# Shaping an antibody against a Streptosporangiales regulatory protein

The target is a regulatory protein from Streptosporangiales, and the sequence shown may be just one domain of it. The binder, an antibody Fv, faces a site made of strands and neighboring loops.

Target sequence: MRNIPVDLSALTFVCVSPPRPKLVNQETGEVKTDRNGQTVFTVGLSAADAMGRVDLLNVAVVGDQSVTIGEVVTPVGLVAFPWEAVLGGEKRWGVAYRADRIAPVSAVAPPPASASSGSSDSSAAAGVA

Starting heavy and light chains: VH: QVQLQQSGADLVRPGASVKLSCTASGFTFTYYEIHWVKQRPEQGLEWIGRIYPRNGNTKYAPKFQDKATLTADTSSNTAYLQLSSLTSEDTAVYYCGRDDAIMSWGQGTTLTVSS VL: DIVMTQSQKLMSTSVGDRVSITCKASQIAGGIVAWYQQKPGQSPKPLIYLRSIRHTGVPDRFTGSGSGTDFTLTINNVQSDDLADYFCLQFNSGSNTFGAGTKLELK

Modelled complex:
């Protein structure tokens, strides 16, 4: 399945579960790592629209995050991954979520006025690959 | 079953410090925030702050930043609330809670500050 | 700081009634609101989280609703066991605040 970018502009996100190591194997406690050996974490978010409808998302992110329950956040680069599998002879499906990082809303600054995309070097590590 | 067992009632003098404990069982201690709440009959419930035991990160309500210190010991699954420079205003019941967007509360610790 | 106001400090009711307990935020918030029940000498017990989701084991006569700054806990078909103090809590912008509580009693 293809990555589906999530339009954030109409949604408010709030942290509802703190960052936890994502487990590959529940019995052994083995944590998921990326290709560089960094731990993948899961952060729980509520996503609310203007009508007040709320969805709960578990968002995978590489590396630890500094968010707490109750913080309004932006899941930067949020994408949805629809999946489908046959489990125990039954067809099952769902949606997985990934983001590049989970930032507090006050920490998400607008792009610098001198940058059309934020790809240039400014005072921040903008355009992290 | 999720349990938070808090330390017993304490009577202390003004000006002293106290350290209240909250011992967790029935869940992975390092995966949940532990919150602390003060309750006085006339003042209701006041959020003191929280600690995330996995990484030790804390956050405090502004009113409590100079009063309270939160720590956690992951080897004993125990969170601590230390209160300093005690006054009669610190007389209250103190709760710890495991936060999962909703709190599972401990039984509370009654602290009395009296000369 | 966001203040959560429960304007009704005391509500008198009868068994079988429908009761609505309100909680108002001082400014528009991210909407993580929880409701707790507390009986004398006991720790608070969770009822509702994320504004409208019932905690496990909570009877469906308890419902949570609201949007913007206005949040409501509704108790249908009040039972004598429902007589308690009720508190709202908001988790927002890193601040967590409780309402002052509403006591529900028999008239």
């Amino acid at each position: 399945m293809r990555n589906i970018p999530v339009d954030l502009s109409a949604l408010t996100f709030v942290c509802v579960s703190p960052p936890r190591p994502k487990l590959v194997n529940q019995e052994t406690g083995e944590v998921k790592t990326d290709r560089n050996g960094q731990t993948v974490f899961t952060v729980g978010l509520s996503a609310a629209d203007a009508m007040g409808r709320v969805d709960l998302l578990n968002v995978a992110v590489v590396g630890d995050q500094s968010v707490t329950i109750g913080e309004v956040v932006t899941p930067v680069g949020l994408v949805a991954f629809p999946w489908e599998a046959v489990l125990g002879g039954e067809k099952r499906w769902g949606v997985a979520y990934r983001a590049d990082r989970i930032a507090p809303v006050s920490a998400v600054a607008p792009p610098p006025a001198s940058a059309s995309s934020g790809s240039s070097d400014s005072s921040a590590a903008a355009g992290v690959a | 079953q999720v349990q938070l067992q808090q330390s017993g009632a304490d009577l202390v003098r003004p000006g002293a410090s106290v350290k209240l404990s909250c011992t967790a069982s029935g869940f992975t201690f390092t995966y949940y925030e532990i919150h602390w709440v003060k309750q006085r009959p006339e003042q209701g419930l006041e959020w003191i702050g929280r600690i995330y035991p996995r990484n030790g990160n804390t956050k405090y309500a502004p009113k409590f930043q100079d009063k309270a210190t939160l720590t956690a010991d992951t080897s004993s699954n125990t969170a601590y609330l230390q209160l300093s420079s005690l006054t009669s205003e610190d007389t209250a019941v103190y709760y710890c809670g495991r936060d999962d967007a909703i709190m599972s509360w401990g039984q509370g610790t009654t602290l009395t500050v009296s000369s | 700081d966001i203040v959560m106001t429960q304007s009704q400090k005391l509500m008198s009711t009868s068994v079988g009634d429908r009761v609505s307990i309100t909680c108002k935020a001082s400014q528009i918030a991210g909407g993580i609101v929880a409701w707790y029940q507390q009986k004398p000498g006991q720790s608070p017990k969770p009822l509702i989280y994320l504004r409208s989701i019932r905690h496990t084991g909570v009877p469906d006569r308890f419902t949570g609703s609201g949007s913007g700054t206005d949040f409501t806990l509704t108790i249908n078909n009040v039972q004598s066991d429902d007589l308690a103090d009720y508190f709202c809590l908001q988790f927002n912008s890193g601040s967590n605040t409780f309402g002052a509580g509403t006591k529900l009693e028999l008239k």

Numbering runs sequentially along each chain rather than by an antibody convention. Binder residues are marked heavy or light. Every structure here, and every verdict on whether binding rises, falls or holds, comes from computation rather than measurement. Each mutant is compared with the parent sequence, the best design so far, and its swaps carry forward only if it replaces that parent.

## 1. Heavy Y32Q and E33Q

Heavy Tyr32 rests on target Arg20, while heavy Glu33 touches target Pro18, Thr68 and Ile69 and hydrogen-bonds to the Ile69 backbone. What happens when both become glutamine?

Prediction: The mutant is far inferior by the score, and no reliable complex emerges. Losing the ring, the charge or both may be responsible.

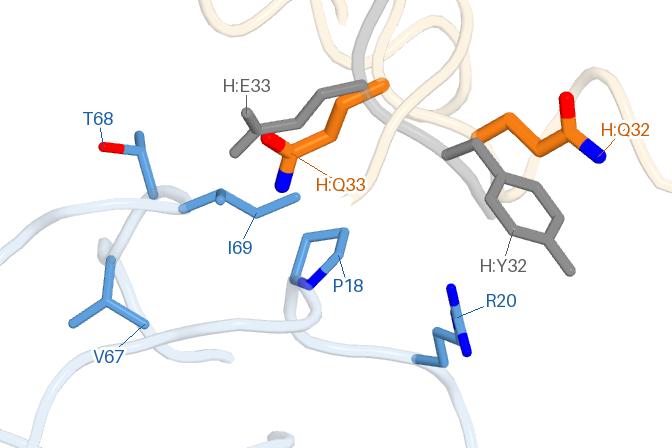
Heavy Y32Q and E33Q near target Pro18, Arg20, Thr68 and Ile69, with old side chains gray, new ones orange and target residues blue. Only one of the repeated predictions is pictured each time, with dashes for its possible hydrogen bonds; the text follows the consensus of the predictions, so the two can differ.

## 2. Light I32Y and L50S

Light Ile32 lies against target Val14, and light Leu50 against target Leu56. How do a larger ring and a small polar side chain fare there?

Prediction: The pair is predicted to bind much worse, with no dependable placement. Tyrosine may crowd these greasy strand residues, or serine may leave them uncovered.

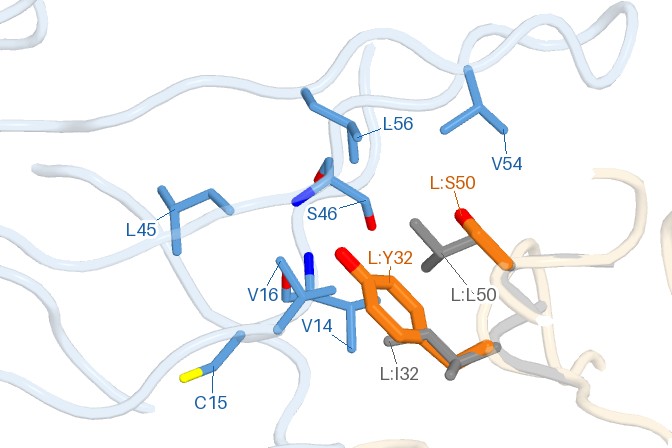
Light I32Y and L50S near target Val14, Val16 and Leu56.

## 3. Heavy Y31L, light G31H and I32L

Heavy Tyr31 touches target Arg20 and Pro21, its backbone hydrogen-bonding to Arg20. Light Gly31 has no stable contact, and light Ile32 meets target Val14. What do the three swaps do?

Prediction: They are computed to be favorable, and this mutant becomes the parent sequence. The antibody shifts, and light His31 lies against target Val14, Ala48 and Val54 and hydrogen-bonds to Ser46. Heavy Leu31 keeps Arg20, light Leu32 keeps Val14, and light Phe91 gains target Gly70. Histidine filling unused space is a plausible cause, though it is not tested alone.

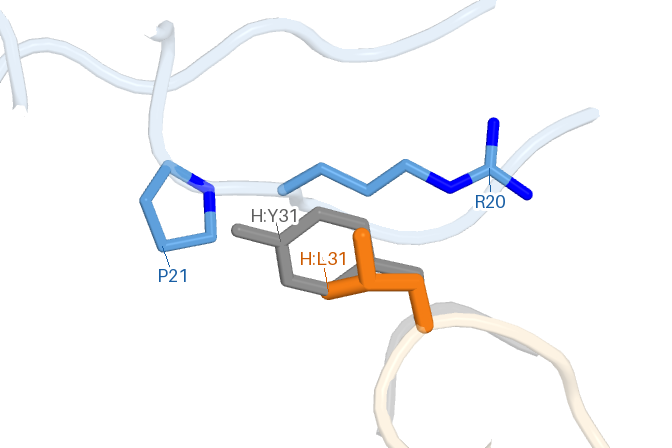
Heavy Y31L beside target Arg20 and Pro21.

## 4. Heavy L31E and Y32L

Heavy Leu31 and Tyr32 both lean on target Arg20. What follows from putting an acid and a leucine beside that arginine?

Prediction: The swaps are expected to hurt badly, and the model finds no convincing pose. Glutamate could in principle pair with arginine, but nonpolar and aromatic packing may matter more here.

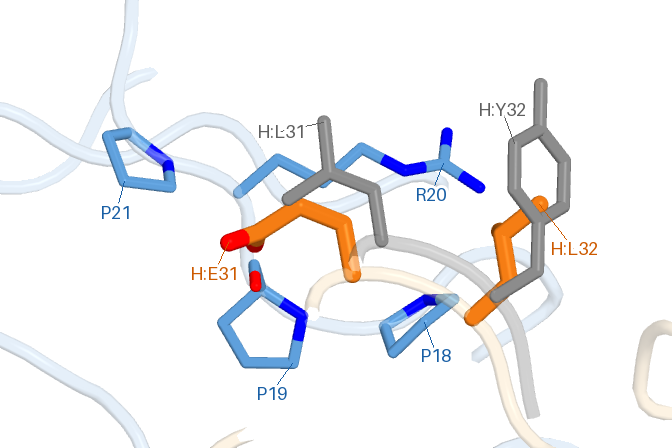
Heavy L31E and Y32L near target Pro19, Arg20 and Pro21.

## 5. Heavy L31F and R54E

Heavy Leu31 contacts target Arg20. Heavy Arg54 forms a salt bridge with target Asp64, hydrogen-bonds to the Pro19 backbone and touches Pro21 and Phe41. How does a ring combine with a charge reversal?

Prediction: This mutant is far inferior by the score and has no trustworthy pose. Glutamate is the likelier culprit, since it would face Asp64 with a like charge and cannot donate the hydrogen bond.

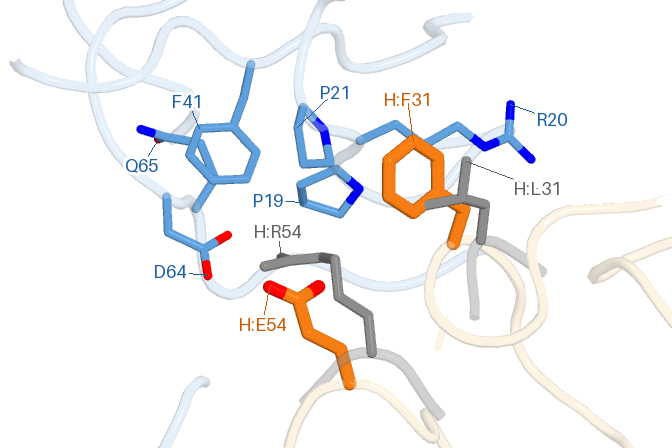
Heavy L31F and R54E near target Arg20, Pro21, Phe41 and Asp64.

## 6. Heavy T28I and light G30L

Neither heavy Thr28 nor light Gly30 has a lasting contact with the target. Do larger nonpolar side chains make a difference?

Prediction: The mutant is predicted to bind better and takes over as the parent sequence. Heavy Ile28 grazes target Leu23, and light Leu30 grazes target Val72. Extra nonpolar cover at the rim may help, but such faint contacts explain little.

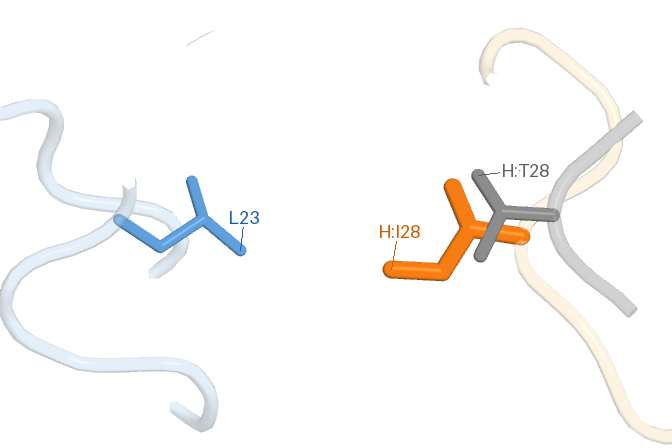
Heavy T28I beside target Leu23.

## 7. Heavy L31G, light R51A and S93P

Heavy Leu31 rests on target Arg20. Light Arg51 hydrogen-bonds to the backbone of target Gly52, and the backbone of light Ser93 to that of target Gly70. What is the effect of these swaps?

Prediction: The combination is computed to be unfavorable. Heavy Gly31 keeps only its backbone bond, and light Ala51 loses contact. Light Pro93 touches Gly70 but loses the hydrogen bond, perhaps because proline lacks a backbone NH. Any of these losses could contribute.

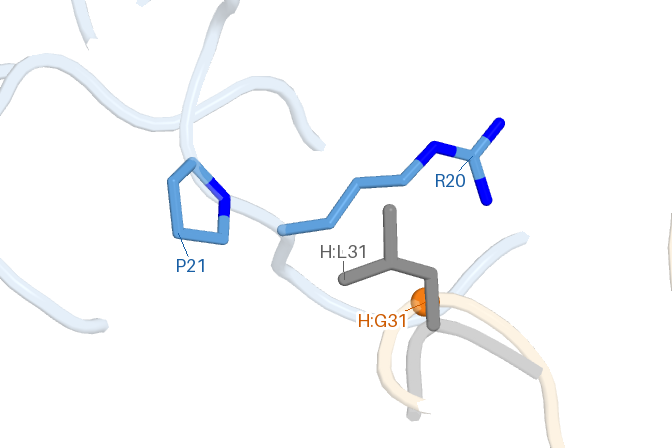
Heavy L31G beside target Arg20 and Pro21.

## 8. Heavy D100W and light S93A

Heavy Asp100, salt-bridged to target Arg20 at the start, now only brushes Val16, Ser17 and Arg20. Light Ser93 bonds to target Gly70. How do tryptophan and alanine compare?

Prediction: Binding is predicted to be much worse. Heavy Trp100 presses on target Val16, Ser17 and Leu56, but the antibody moves and light Ala93 loses the Gly70 bond. Despite some new contacts, heavy Glu33, Tyr52 and Arg54 lose interactions with target Ile69, Pro19 and Phe41, respectively. The bulky ring may lever the interface out of register.

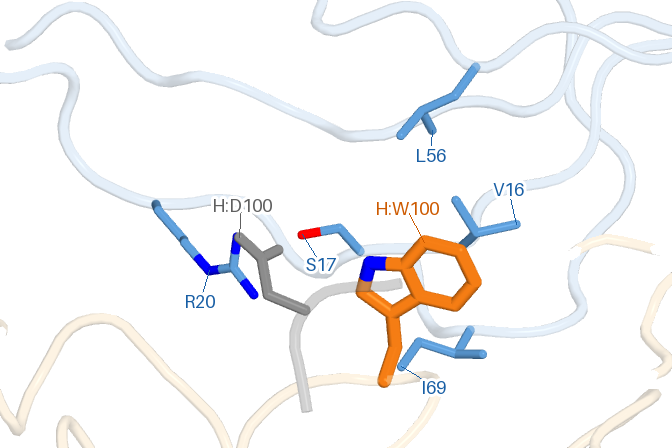
Heavy D100W near target Val16, Ser17, Arg20 and Leu56.

## 9. Heavy D100N and light R51Q

Heavy Asp100 skims target Val16, Ser17 and Arg20, and light Arg51 bonds to target Gly52. What if both become neutral amides?

Prediction: The mutant is inferior by the score. Heavy Asn100 hydrogen-bonds to target Ser17 and the Val16 backbone and touches Ile69, while light Gln51 loses its bond. Heavy Tyr52 lets go of target Pro18 and Pro19, and heavy Glu33 stops packing against Ile69. The new contacts apparently do not repay these losses.

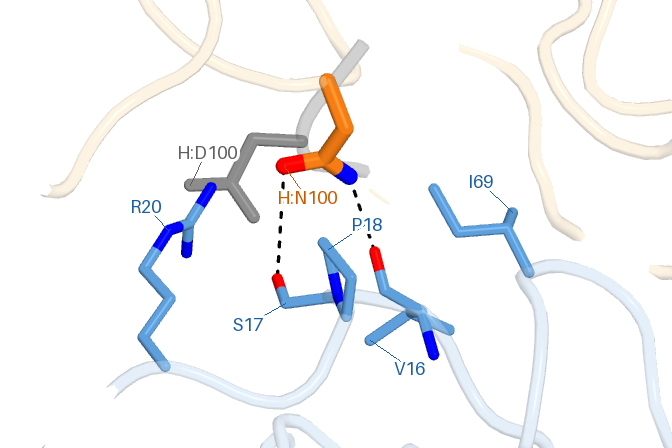
Heavy D100N near target Val16, Ser17, Arg20 and Ile69.

## 10. Heavy R50F and Y52H

Heavy Arg50 lies on target Thr68. Heavy Tyr52 sits against target Pro18 and hydrogen-bonds to the Pro19 backbone. What do phenylalanine and histidine bring?

Prediction: They are expected to hurt greatly. Heavy Phe50 makes no stable contact, heavy His52 scarcely reaches Pro18, and heavy Arg54 loses its hold on target Pro19 and Pro21. Histidine is probably too short to reproduce tyrosine's grip on this loop, though both swaps may contribute.

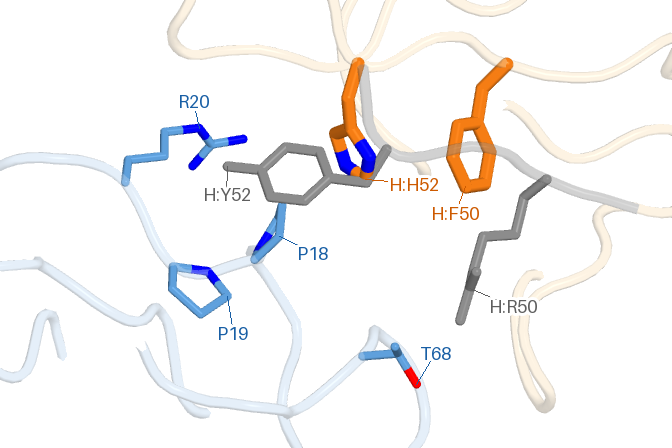
Heavy R50F and Y52H near target Pro18, Pro19 and Thr68.

## 11. Light F91L and G94F

Light Phe91 covers target Ile69 and Gly70, which light Gly94 lightly touches. What happens if the ring moves from one position to the other?

Prediction: The mutant is predicted to bind worse. The pose shifts, light Leu91 only grazes Ile69, and light Phe94 finds no steady partner. A ring seems more useful at light position 91.

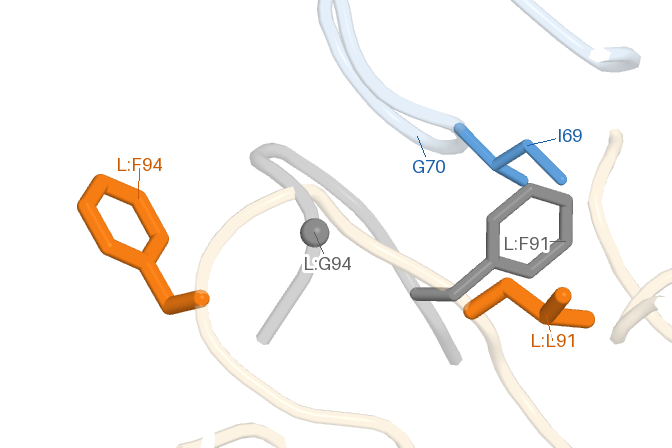
Light F91L and G94F near target Ile69 and Gly70.

## 12. Light L30N, H31V and L50F

Light Leu30 brushes target Val72, and light His31 engages target Val14, Ser46, Ala48 and Val54. Light Leu50 currently meets target Val16 and Val54. How does this set of swaps fare?

Prediction: It is computed to be strongly unfavorable. In a shifted pose, light Asn30 skims Val14 and Ser46, light Val31 retains only Val54, and light Phe50 meets Val16 and Leu56. Losing histidine's broad contact and its Ser46 hydrogen bond is one likely cost.

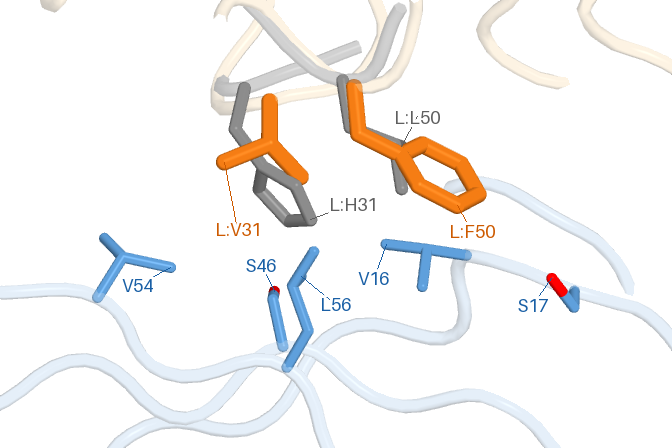
Light H31V and L50F near target Val16, Ser46, Val54 and Leu56.

## 13. Heavy L31S, light L32F and G94N

Heavy Leu31 touches target Arg20, light Leu32 touches target Val14, and light Gly94 sits just within reach of target Ile69 and Gly70. What comes of changing all three?

Prediction: The result is far inferior by the score, with no credible complex. The cause is uncertain, but both mutants with a ring at light position 32 fare this way, suggesting limited room.

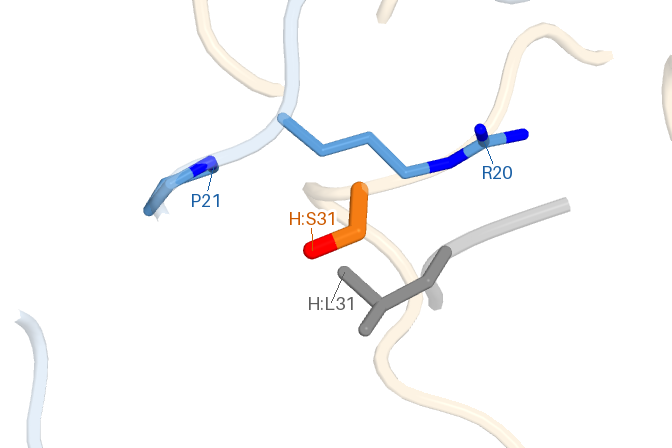
Heavy L31S beside target Arg20 and Pro21.

## 14. Heavy L31F and R50G

Heavy Leu31 contacts target Arg20, and heavy Arg50 contacts target Thr68. What is the balance of enlarging one side chain and removing the other?

Prediction: Computed binding is about unchanged, so the parent sequence stays. Heavy Phe31 spans target Arg20, Pro21 and Leu23, while heavy Tyr32 leaves Arg20. Heavy Gly50 loses Thr68, but heavy Glu33 and Lys59 hydrogen-bond to it, possibly compensating. Phenylalanine's tolerance here points further toward R54E as the trouble in mutant 5.

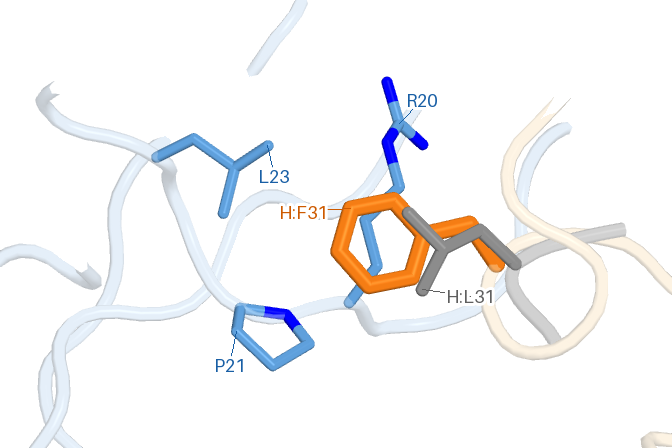
Heavy L31F beside target Arg20, Pro21 and Leu23.

## 15. Light Y49T and F91D

Light Tyr49, in the framework, just reaches target Leu56, and light Phe91 lies over target Ile69 and Gly70. How do smaller polar residues do?

Prediction: The swaps are expected to hurt severely. Light Thr49 loses contact, and light Asp91 hardly meets Ile69 and Gly70. A charge beside nonpolar Ile69 is probably costly, and a new salt bridge from heavy Asp99 to target Arg20 does not rescue the mutant.

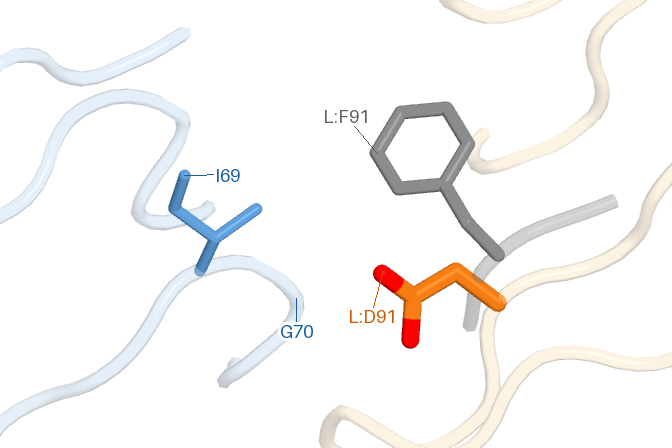
Light F91D near target Ile69 and Gly70.

## 16. Heavy L31F and light N92T

Heavy Leu31 rests on target Arg20 and hydrogen-bonds to it through the backbone, while light Asn92 brushes target Gly70. What does this pairing do?

Prediction: The mutant is superior by the score and becomes the parent sequence. Heavy Phe31 keeps the bond and covers target Arg20, Pro21 and Leu23, though heavy Tyr32 again leaves Arg20. Light Thr92 still only brushes Gly70. The ring's wider reach, with heavy Arg50 retained, may explain the gain, but threonine could share the credit.

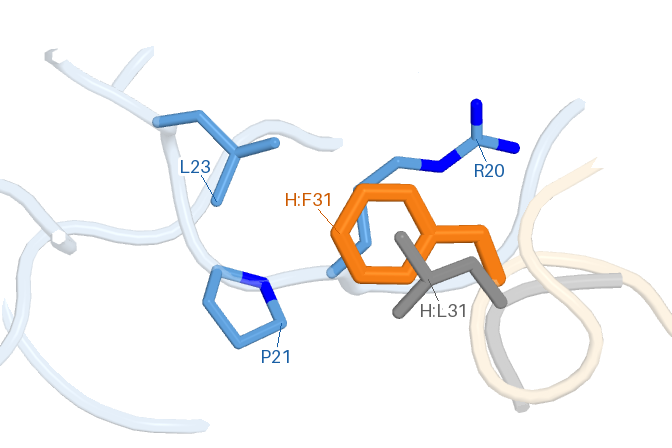
Heavy L31F next to target Arg20, Pro21 and Leu23.

## What does this target want from a binder?

Mutant 16 is the best design overall and is predicted to bind far better than the start, with a confidently modelled interface. It carries heavy T28I and Y31F and light G30L, G31H, I32L and N92T.

Final sequences: VH: QVQLQQSGADLVRPGASVKLSCTASGFIFTFYEIHWVKQRPEQGLEWIGRIYPRNGNTKYAPKFQDKATLTADTSSNTAYLQLSSLTSEDTAVYYCGRDDAIMSWGQGTTLTVSS VL: DIVMTQSQKLMSTSVGDRVSITCKASQIALHLVAWYQQKPGQSPKPLIYLRSIRHTGVPDRFTGSGSGTDFTLTINNVQSDDLADYFCLQFTSGSNTFGAGTKLELK

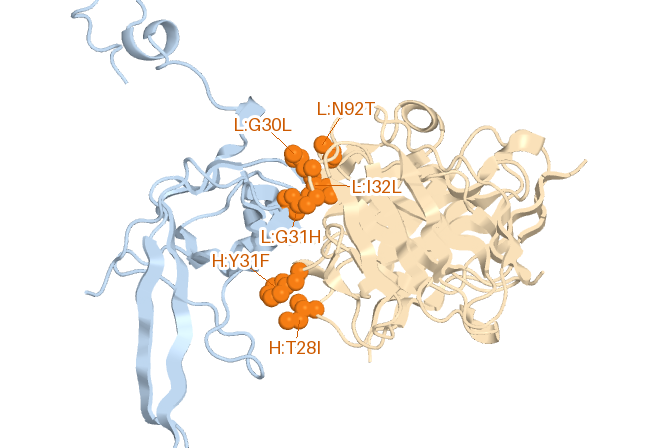
The whole final complex, with the target pale blue, the binder pale orange and side chains that differ from the start as orange spheres.

Along the target loop from Pro18 to Leu23, the predictions favor a large nonpolar side chain at heavy 31 and tyrosine at heavy 52. Arginine at heavy 54 complements target Asp64 and bonds to the Pro19 backbone.

On the strands, they favor light His31, which combines packing with a hydrogen bond to target Ser46. Leucines at light 32 and 50 suit target Val14 and Leu56, and light Arg51 reaches the Gly52 backbone. Around target Ile69 and Gly70, they favor heavy Glu33, a ring at light 91 and an intact backbone hydrogen bond from light Ser93. Nonpolar residues at heavy 28 and light 30 may add to the rim.

Because swaps are tested together, the cautions are inferences. The predictions argue against acids at heavy 54 or light 91, rings at light 32, tryptophan at heavy 100, and small or acidic residues at heavy 31. They also disfavor new contacts that come at the expense of the hold on the target's proline-rich loop.